Mutating a minibinder against an antibiotic biosynthesis monooxygenase

The target was an antibiotic biosynthesis monooxygenase from a Solirubrobacterales bacterium.

Target sequence: MAGGGVVHIPWYATLFRGERFEEAIQEIAPIALRYGATEYQVYRARDDQYKFLQMAQFDDKLDFERYWLGEEFVSWRSEYSSWYQVPVIYGFTDLITRGGLGREEHRSDGDQRAAVS

Starting binder sequence: QNRELSKEEQIAVLEEMLEKAKSTPFDPDHLELPPGFPSIAQYIRSKEDHIAFLENNIQALKEEQ

The predicted pose of the binder on its target:
Amino acid sequence: MAGGGVVHIPWYATLFRGERFEEAIQEIAPIALRYGATEYQVYRARDDQYKFLQMAQFDDKLDFERYWLGEEFVSWRSEYSSWYQVPVIYGFTDLITRGGLGREEHRSDGDQRAAVS
Amino acid sequence: QNRELSKEEQIAVLEEMLEKAKSTPFDPDHLELPPGFPSIAQYIRSKEDHIAFLENNIQALKEEQ
């Protein structure tokens, strides 16, 4: 089975603060990697500019809990508390499958010709 | 480049919307919210919900550091 847990944290920015929230979430989202996340993403909904979804892959739920309840995230939530709506309710899911086209790994024809020459 | 509204101007926009929400009958087909179609609009089902949403967001702007 494809392994790993995925936390999802839906956020809703307060009115007039969608762009500021977008900037602020970029400060804390990468910090998950220091607490044991193997990757993270943040999405902003196209049909509701105030709706965001933060995701991070954690094999161990305790690592996420250290991230969420740690000084860095607690301080971030306190500093930006006027820019998102409460309550903030996270969930965990199991990763069932993942896929992609592998475009970052493909070489162009020009690259292949240079390598042969 | 267009000038961004100040915090005071943003509060004023929301306070005008709040005054209108208090003074008119609730109409879910003509719900006034800032642009972006917040998904929270689908949960505003009464005059009281609309007023509370606007009040909460005004308060957040007033408390902003």
């Amino acid at each position: 089975m494809a392994g790993g847990g995925v936390v999802h944290i839906p956020w809703y920015a307060t009115l007039f603060r969608g762009e500021r929230f977008e900037e602020a979430i970029q400060e804390i989202a990468p910090i998950a990697l220091r607490y044991g996340a193997t990757e993270y993403q943040v999405y902003r909904a196209r049909d509701d500019q105030y709706k965001f979804l933060q995701m991070a892959q954690f094999d161990d739920k305790l690592d996420f809990e250290r991230y969420w309840l740690g000084e860095e995230f607690v301080s971030w939530r306190s500093e930006y508390s006027s820019w998102y709506q409460v309550p903030v309710i996270y969930g965990f899911t199991d990763l069932i499958t993942r896929g992609g086209l592998g475009r970052e790994e493909h070489r162009s024809d020009g690259d292949q010709r240079a390598a042969v020459s | 480049q267009n000038r961004e509204l100040s915090k005071e101007e943003q509060i004023a926009v929301l306070e005008e919307m709040l005054e209108k929400a208090k003074s008119t009958p609730f109409d879910p087909d003509h719900l006034e919210l800032p642009p972006g179609f917040p998904s929270i609009a689908q949960y505003i089902r009464s005059k009281e919900d609309h007023i509370a949403f606007l009040e909460n967001n005004i308060q957040a702007l007033k408390e902003e550091q």

All structures and binding changes described here were computed from modelled interfaces, and none was measured.

The first candidate was L61E, in the binder's third helix, where the leucine only grazed the target's L15, F16 and R17. Predicted affinity decreased, and the starting design remained the baseline. The model could not place the mutant with confidence. A charged side chain may have been unwelcome so close to the nonpolar L15 and F16, even with an arginine nearby.

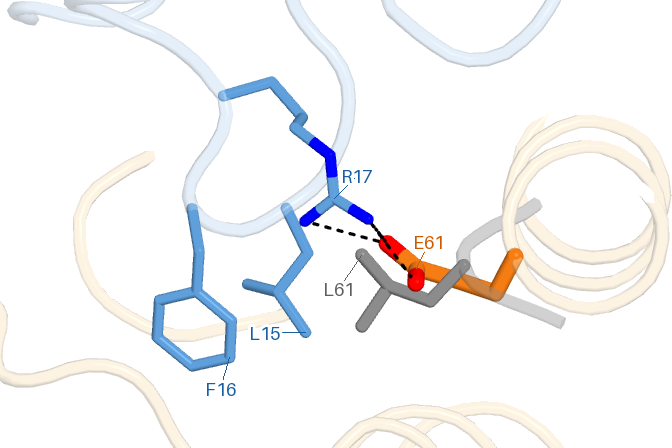
L61E near the target's L15, F16 and R17, with the old side chain in gray, the new one in orange and target residues in blue. Here and below, any dashes link polar atoms that lie close in one sampled model; the discussion ignores those that don't recur across predictions.

Q10E changed a first-helix glutamine that lay against the target's F16 and hydrogen-bonded to its R17. Predicted affinity increased, making this the baseline. The glutamate kept the F16 contact and formed a salt bridge with R17. Glutamate is nearly the same shape as glutamine, so it probably added charge attraction without disturbing the fit.

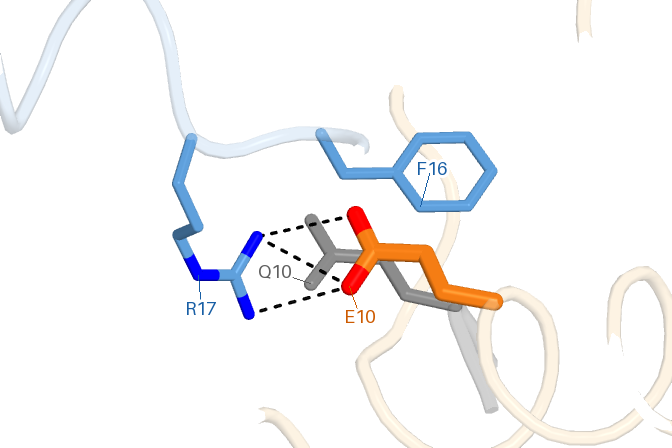
Q10E with the target's F16 and R17.

One turn along that helix, L14W replaced a leucine nestled against the target's L15 and F16. The result was a decrease in predicted affinity, and the leucine stayed. No reliable bound structure emerged. Tryptophan is also hydrophobic, but its broad, rigid rings may not have fitted the space available.

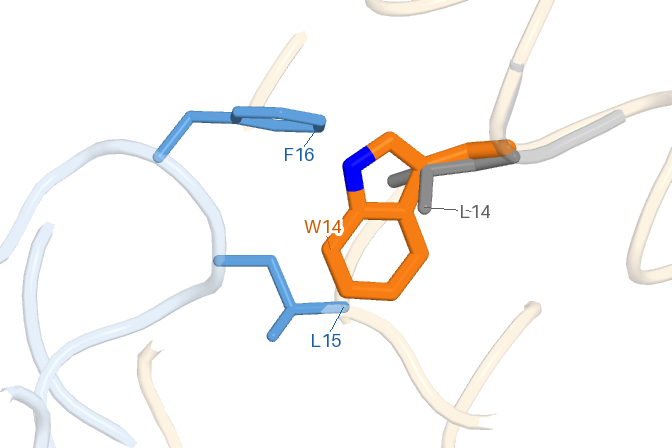
L14W, laid onto the baseline's pose, with the target's L15 and F16.

K7Q altered a first-helix lysine that had only marginal contact with the target's R17. Predicted affinity decreased sharply, so the mutation was dropped. The binding pose became uncertain, and the lysine's slight contact does not explain so large an effect.

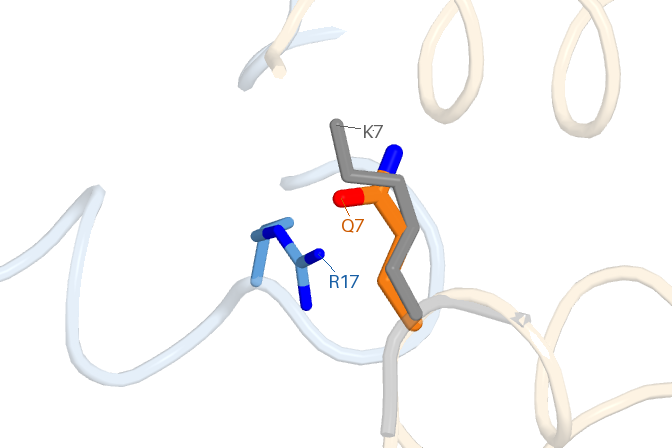
K7Q, laid onto the baseline's pose, with the target's R17.

In the third helix, A60K replaced an alanine resting on the target's S82. This candidate increased predicted affinity and became the baseline. The lysine packed against the target's T14 and S82 and hydrogen-bonded to the backbone of S81 and Y84, while its own backbone bonded to S82. The longer side chain probably helped by reaching surface that alanine had left uncovered.

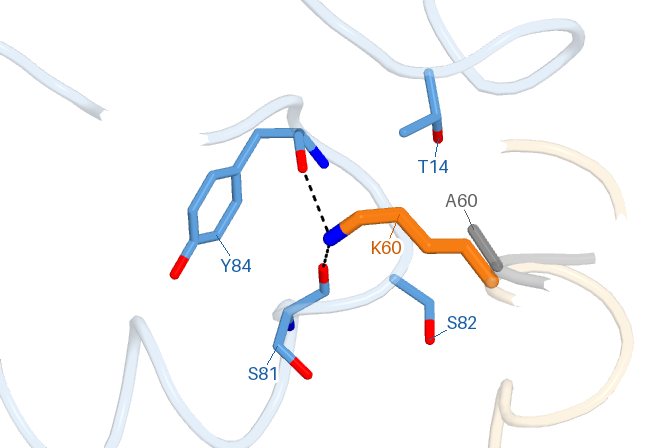
A60K with the target's T14, S81, S82 and Y84.

The next candidate was F37V+P38S+K47P. The binder's F37, in the loop before its second helix, brushed the target's D47 and D48, and P38, at the start of that helix, lay on the target's Y50. The binder's K47, in the third helix, had no consistent contact. Predicted affinity increased, and all three mutations entered the baseline.

V37 now covered the target's Y50, S38 hydrogen-bonded to the backbone of D47 and, through its own backbone, to D48, and P47 stayed clear of the target. The backbones of the binder's G36 and I40 gained bonds to the target's Q49 and D48, respectively, and the binder's F53 reached the target's Y12. Some contacts with the target's D48 and S82 were lost. The binder's loop seems to have settled into a better fit, though no single mutation can take the credit.

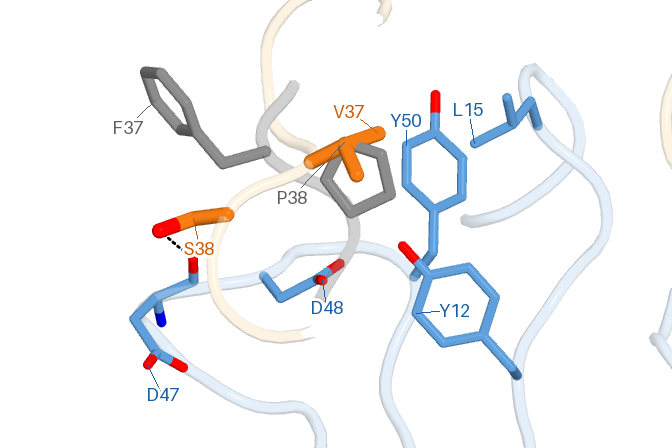
F37V+P38S with the target's Y12, L15, D47, D48 and Y50.

N57L replaced a third-helix asparagine that packed on the target's L15 and hydrogen-bonded to both the L15 backbone and Q85. There was a large decrease in predicted affinity, and the baseline was kept. The model found no convincing pose. Leucine is similar in size but its side chain cannot hydrogen-bond, so it probably left polar groups on the target covered and without a partner.

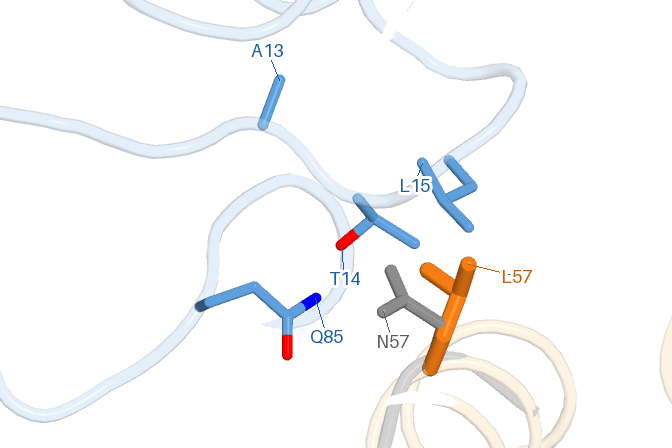
N57L, laid onto the baseline's pose, with the target's A13, T14, L15 and Q85.

Near the binder's C-terminus, E64Q changed a glutamate that lay along the target's R17, formed salt bridges with R17 and R20, and hydrogen-bonded to W83. Predicted affinity decreased steeply, and the glutamate was retained. The glutamine still touched the target's R17, S82 and W83, with hydrogen bonds to R17 and the S82 backbone, but the salt bridges were gone. As at binder position 10, negative charge appeared to matter more than a neutral hydrogen bond.

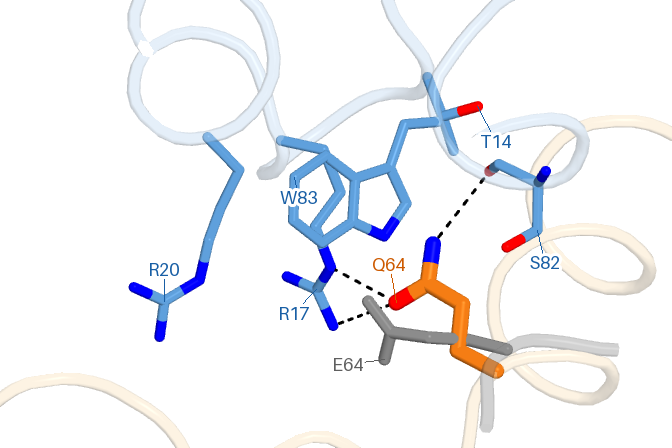
E64Q with the target's T14, R17, R20, S82 and W83.

L14R returned to the binder leucine that sat against the target's L15 and F16. It was set aside after a large decrease in predicted affinity. No dependable pose was obtained. Arginine would bring charge onto a greasy patch, and together with the tryptophan result this suggested that the position needs a nonpolar side chain of moderate size.

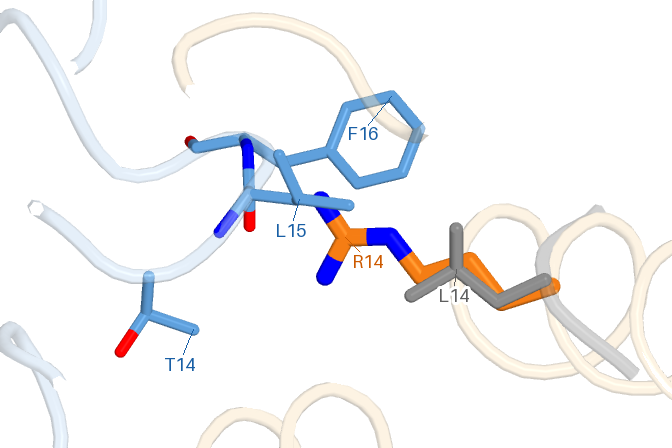
L14R, laid onto the baseline's pose, with the target's T14, L15 and F16.

S38G removed the binder serine's side chain, which hydrogen-bonded to the backbone of the target's D47, while the serine's backbone bonded to D48. Predicted affinity increased, and the glycine joined the baseline. The bond to D48 survived, and the neighbouring binder residue S39 traded its side-chain bond to D48 for a backbone-to-backbone bond with D47. Glycine's small size and flexibility may have let the two main chains fit together more closely.

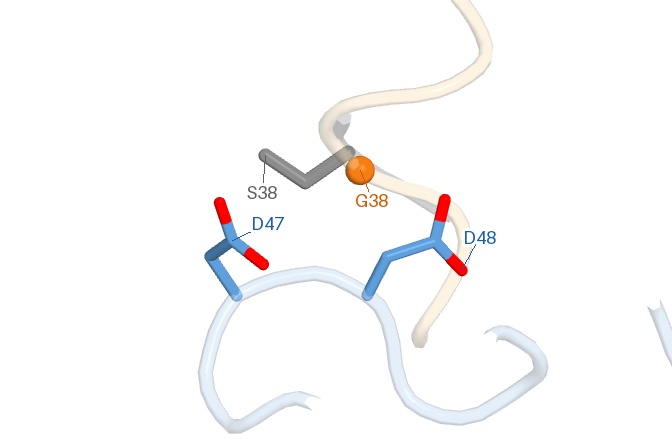
S38G with the target's D47 and D48.

In the binder's N-terminal loop, L5R replaced a leucine that only skimmed the target's F16. Predicted affinity was essentially unchanged, and so the baseline stood. The arginine was just as loosely associated with F16, suggesting that this position lay too far out for its chemistry to matter much.

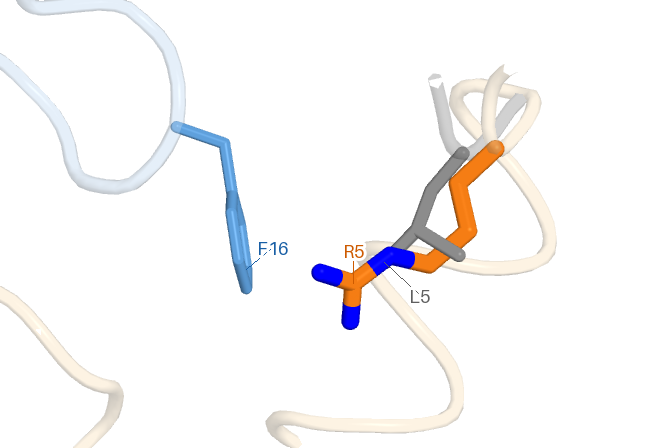
L5R with the target's F16.

N56Y changed a third-helix asparagine in faint contact with the target's Q85. Predicted affinity held about level, and the mutation was not adopted. The tyrosine packed on Q85 and hydrogen-bonded to the backbone of the target's V86. These new contacts may have been worth little more than the interactions with water that they replaced.

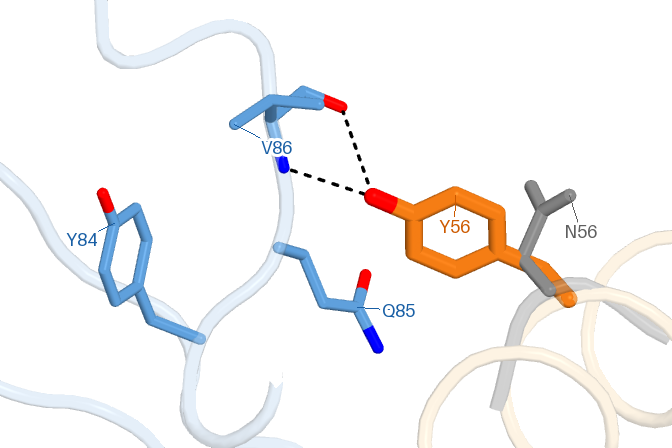
N56Y with the target's Y84, Q85 and V86.

V13N+K60L+E64P changed three binder residues at the interface. V13, in the first helix, leaned on the target's F16. K60 lay on the target's T14 and S82 and bonded to the S81 and Y84 backbone, while E64 engaged R17, R20 and W83. Predicted affinity decreased greatly, leaving the baseline in place. The model gave no trustworthy complex. Losing the charge at position 64 was a plausible cause, given E64Q, but so was putting a polar residue against F16, and this candidate could not separate the three mutations.

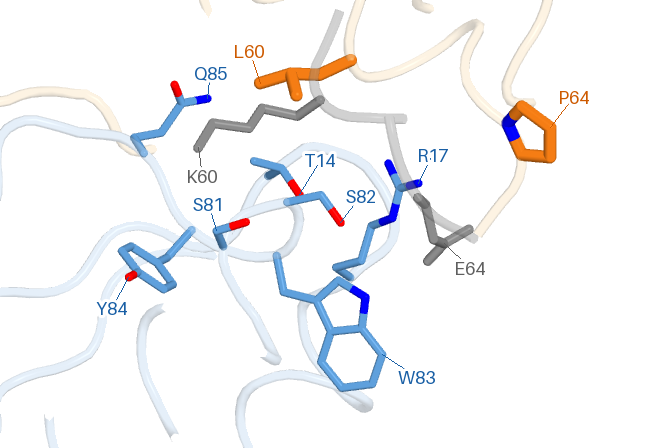
K60L+E64P with the target's T14, R17, S81, S82, W83, Y84 and Q85.

P35Y replaced a proline in the binder's loop that made only glancing contact with the target's Y50. A large decrease in predicted affinity followed, and the proline stayed. The tyrosine packed on the target's F16, as did the binder's L5, and the backbone of the binder's P34 bonded to the target's Y50. However, the binder's G36, G38 and S39 lost backbone bonds to the target's Q49, D48 and D47, respectively. The proline had probably held the loop in the shape those bonds required.

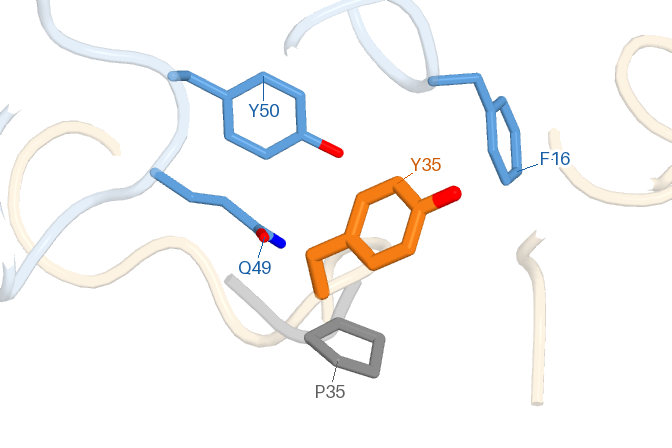
P35Y with the target's F16, Q49 and Y50.

G38P restored the binder's original residue in place of the glycine, whose backbone bonded to the target's D48. Predicted affinity decreased by a wide margin, so glycine was kept. The proline pressed on the target's D47 and D48, and the binder's N56 gained a bond to the target's Q85, but the backbone bonds from binder residues 38 to 40 to D47 and D48 vanished. Unlike serine and glycine, proline has no backbone NH to offer an aspartate, and its ring probably obstructed its neighbours too.

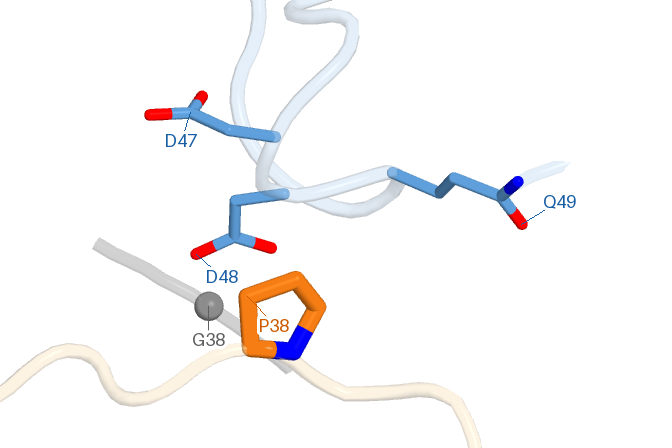
G38P with the target's D47, D48 and Q49.

K60L, on its own, replaced the binder lysine that packed on the target's T14 and S82 and bonded to the backbone of S81 and Y84. Predicted affinity barely moved, and the baseline kept its lysine. The leucine lay against the target's T14, S82 and Q85 without those hydrogen bonds, and the binder's S39 lost its backbone bond to the target's D47. The advantage over alanine may therefore have come largely from packing. The result also pointed to V13N, E64P or the combination as the trouble in the earlier triple mutant.

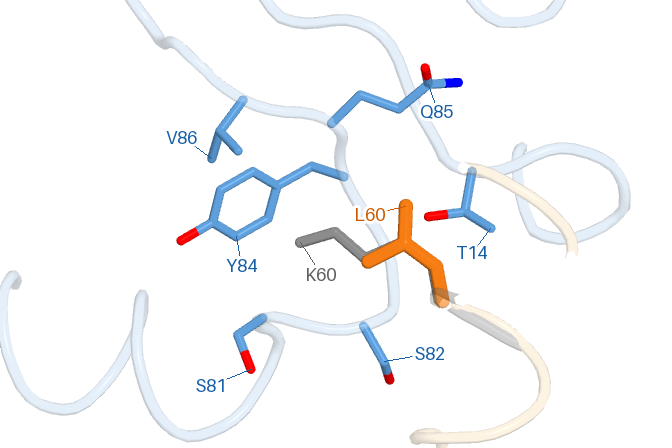
K60L with the target's T14, S81, S82, Y84, Q85 and V86.

The best design overall was the baseline established by S38G. Relative to the start it carried Q10E+F37V+P38G+K47P+A60K, with a large increase in predicted affinity and a confidently modelled interface.

Final binder sequence: QNRELSKEEEIAVLEEMLEKAKSTPFDPDHLELPPGVGSIAQYIRSPEDHIAFLENNIQKLKEEQ

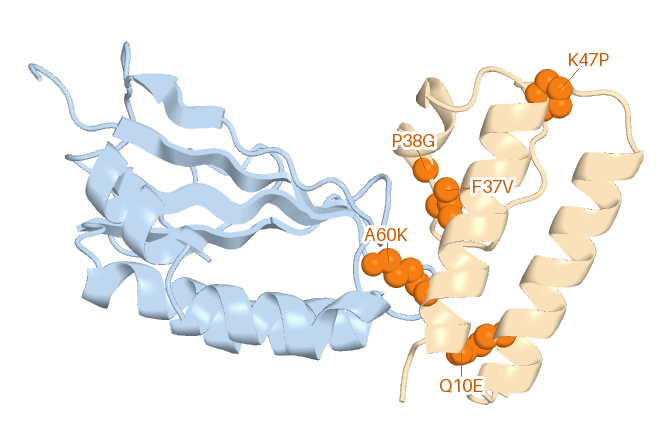
The whole final complex, with the target in pale blue, the binder in pale orange and side chains that differ from the start as orange spheres.

The predictions favored a binder that covered the target's L15 and F16 with nonpolar side chains, here V13, L14, P34 and F53, with F53 and I40 also reaching the target's Y12. Around this patch they favored glutamates at binder position 10, facing the target's R17, and at 64, facing R17 and R20. Binder position 57 suited an asparagine able to bond to the target's L15 backbone and Q85, and position 60 suited a side chain longer than alanine, either lysine or leucine, over the target's T14 and S82.

At the target's D47 to Y50 loop, the predictions favored main-chain fit: binder P35 to shape the approach, V37 against Y50, and glycine at 38, with backbone groups from 36 and 38 to 40 free to hydrogen-bond. They disfavored tyrosine at binder position 35, proline at 38, a bulky or charged residue at 14, glutamate at 61, and loss of the polar group at 57 or the charge at 64. They also favored keeping the binder's K7, for reasons its contacts did not reveal, while the substitutions tried at 5 and 56 made little difference.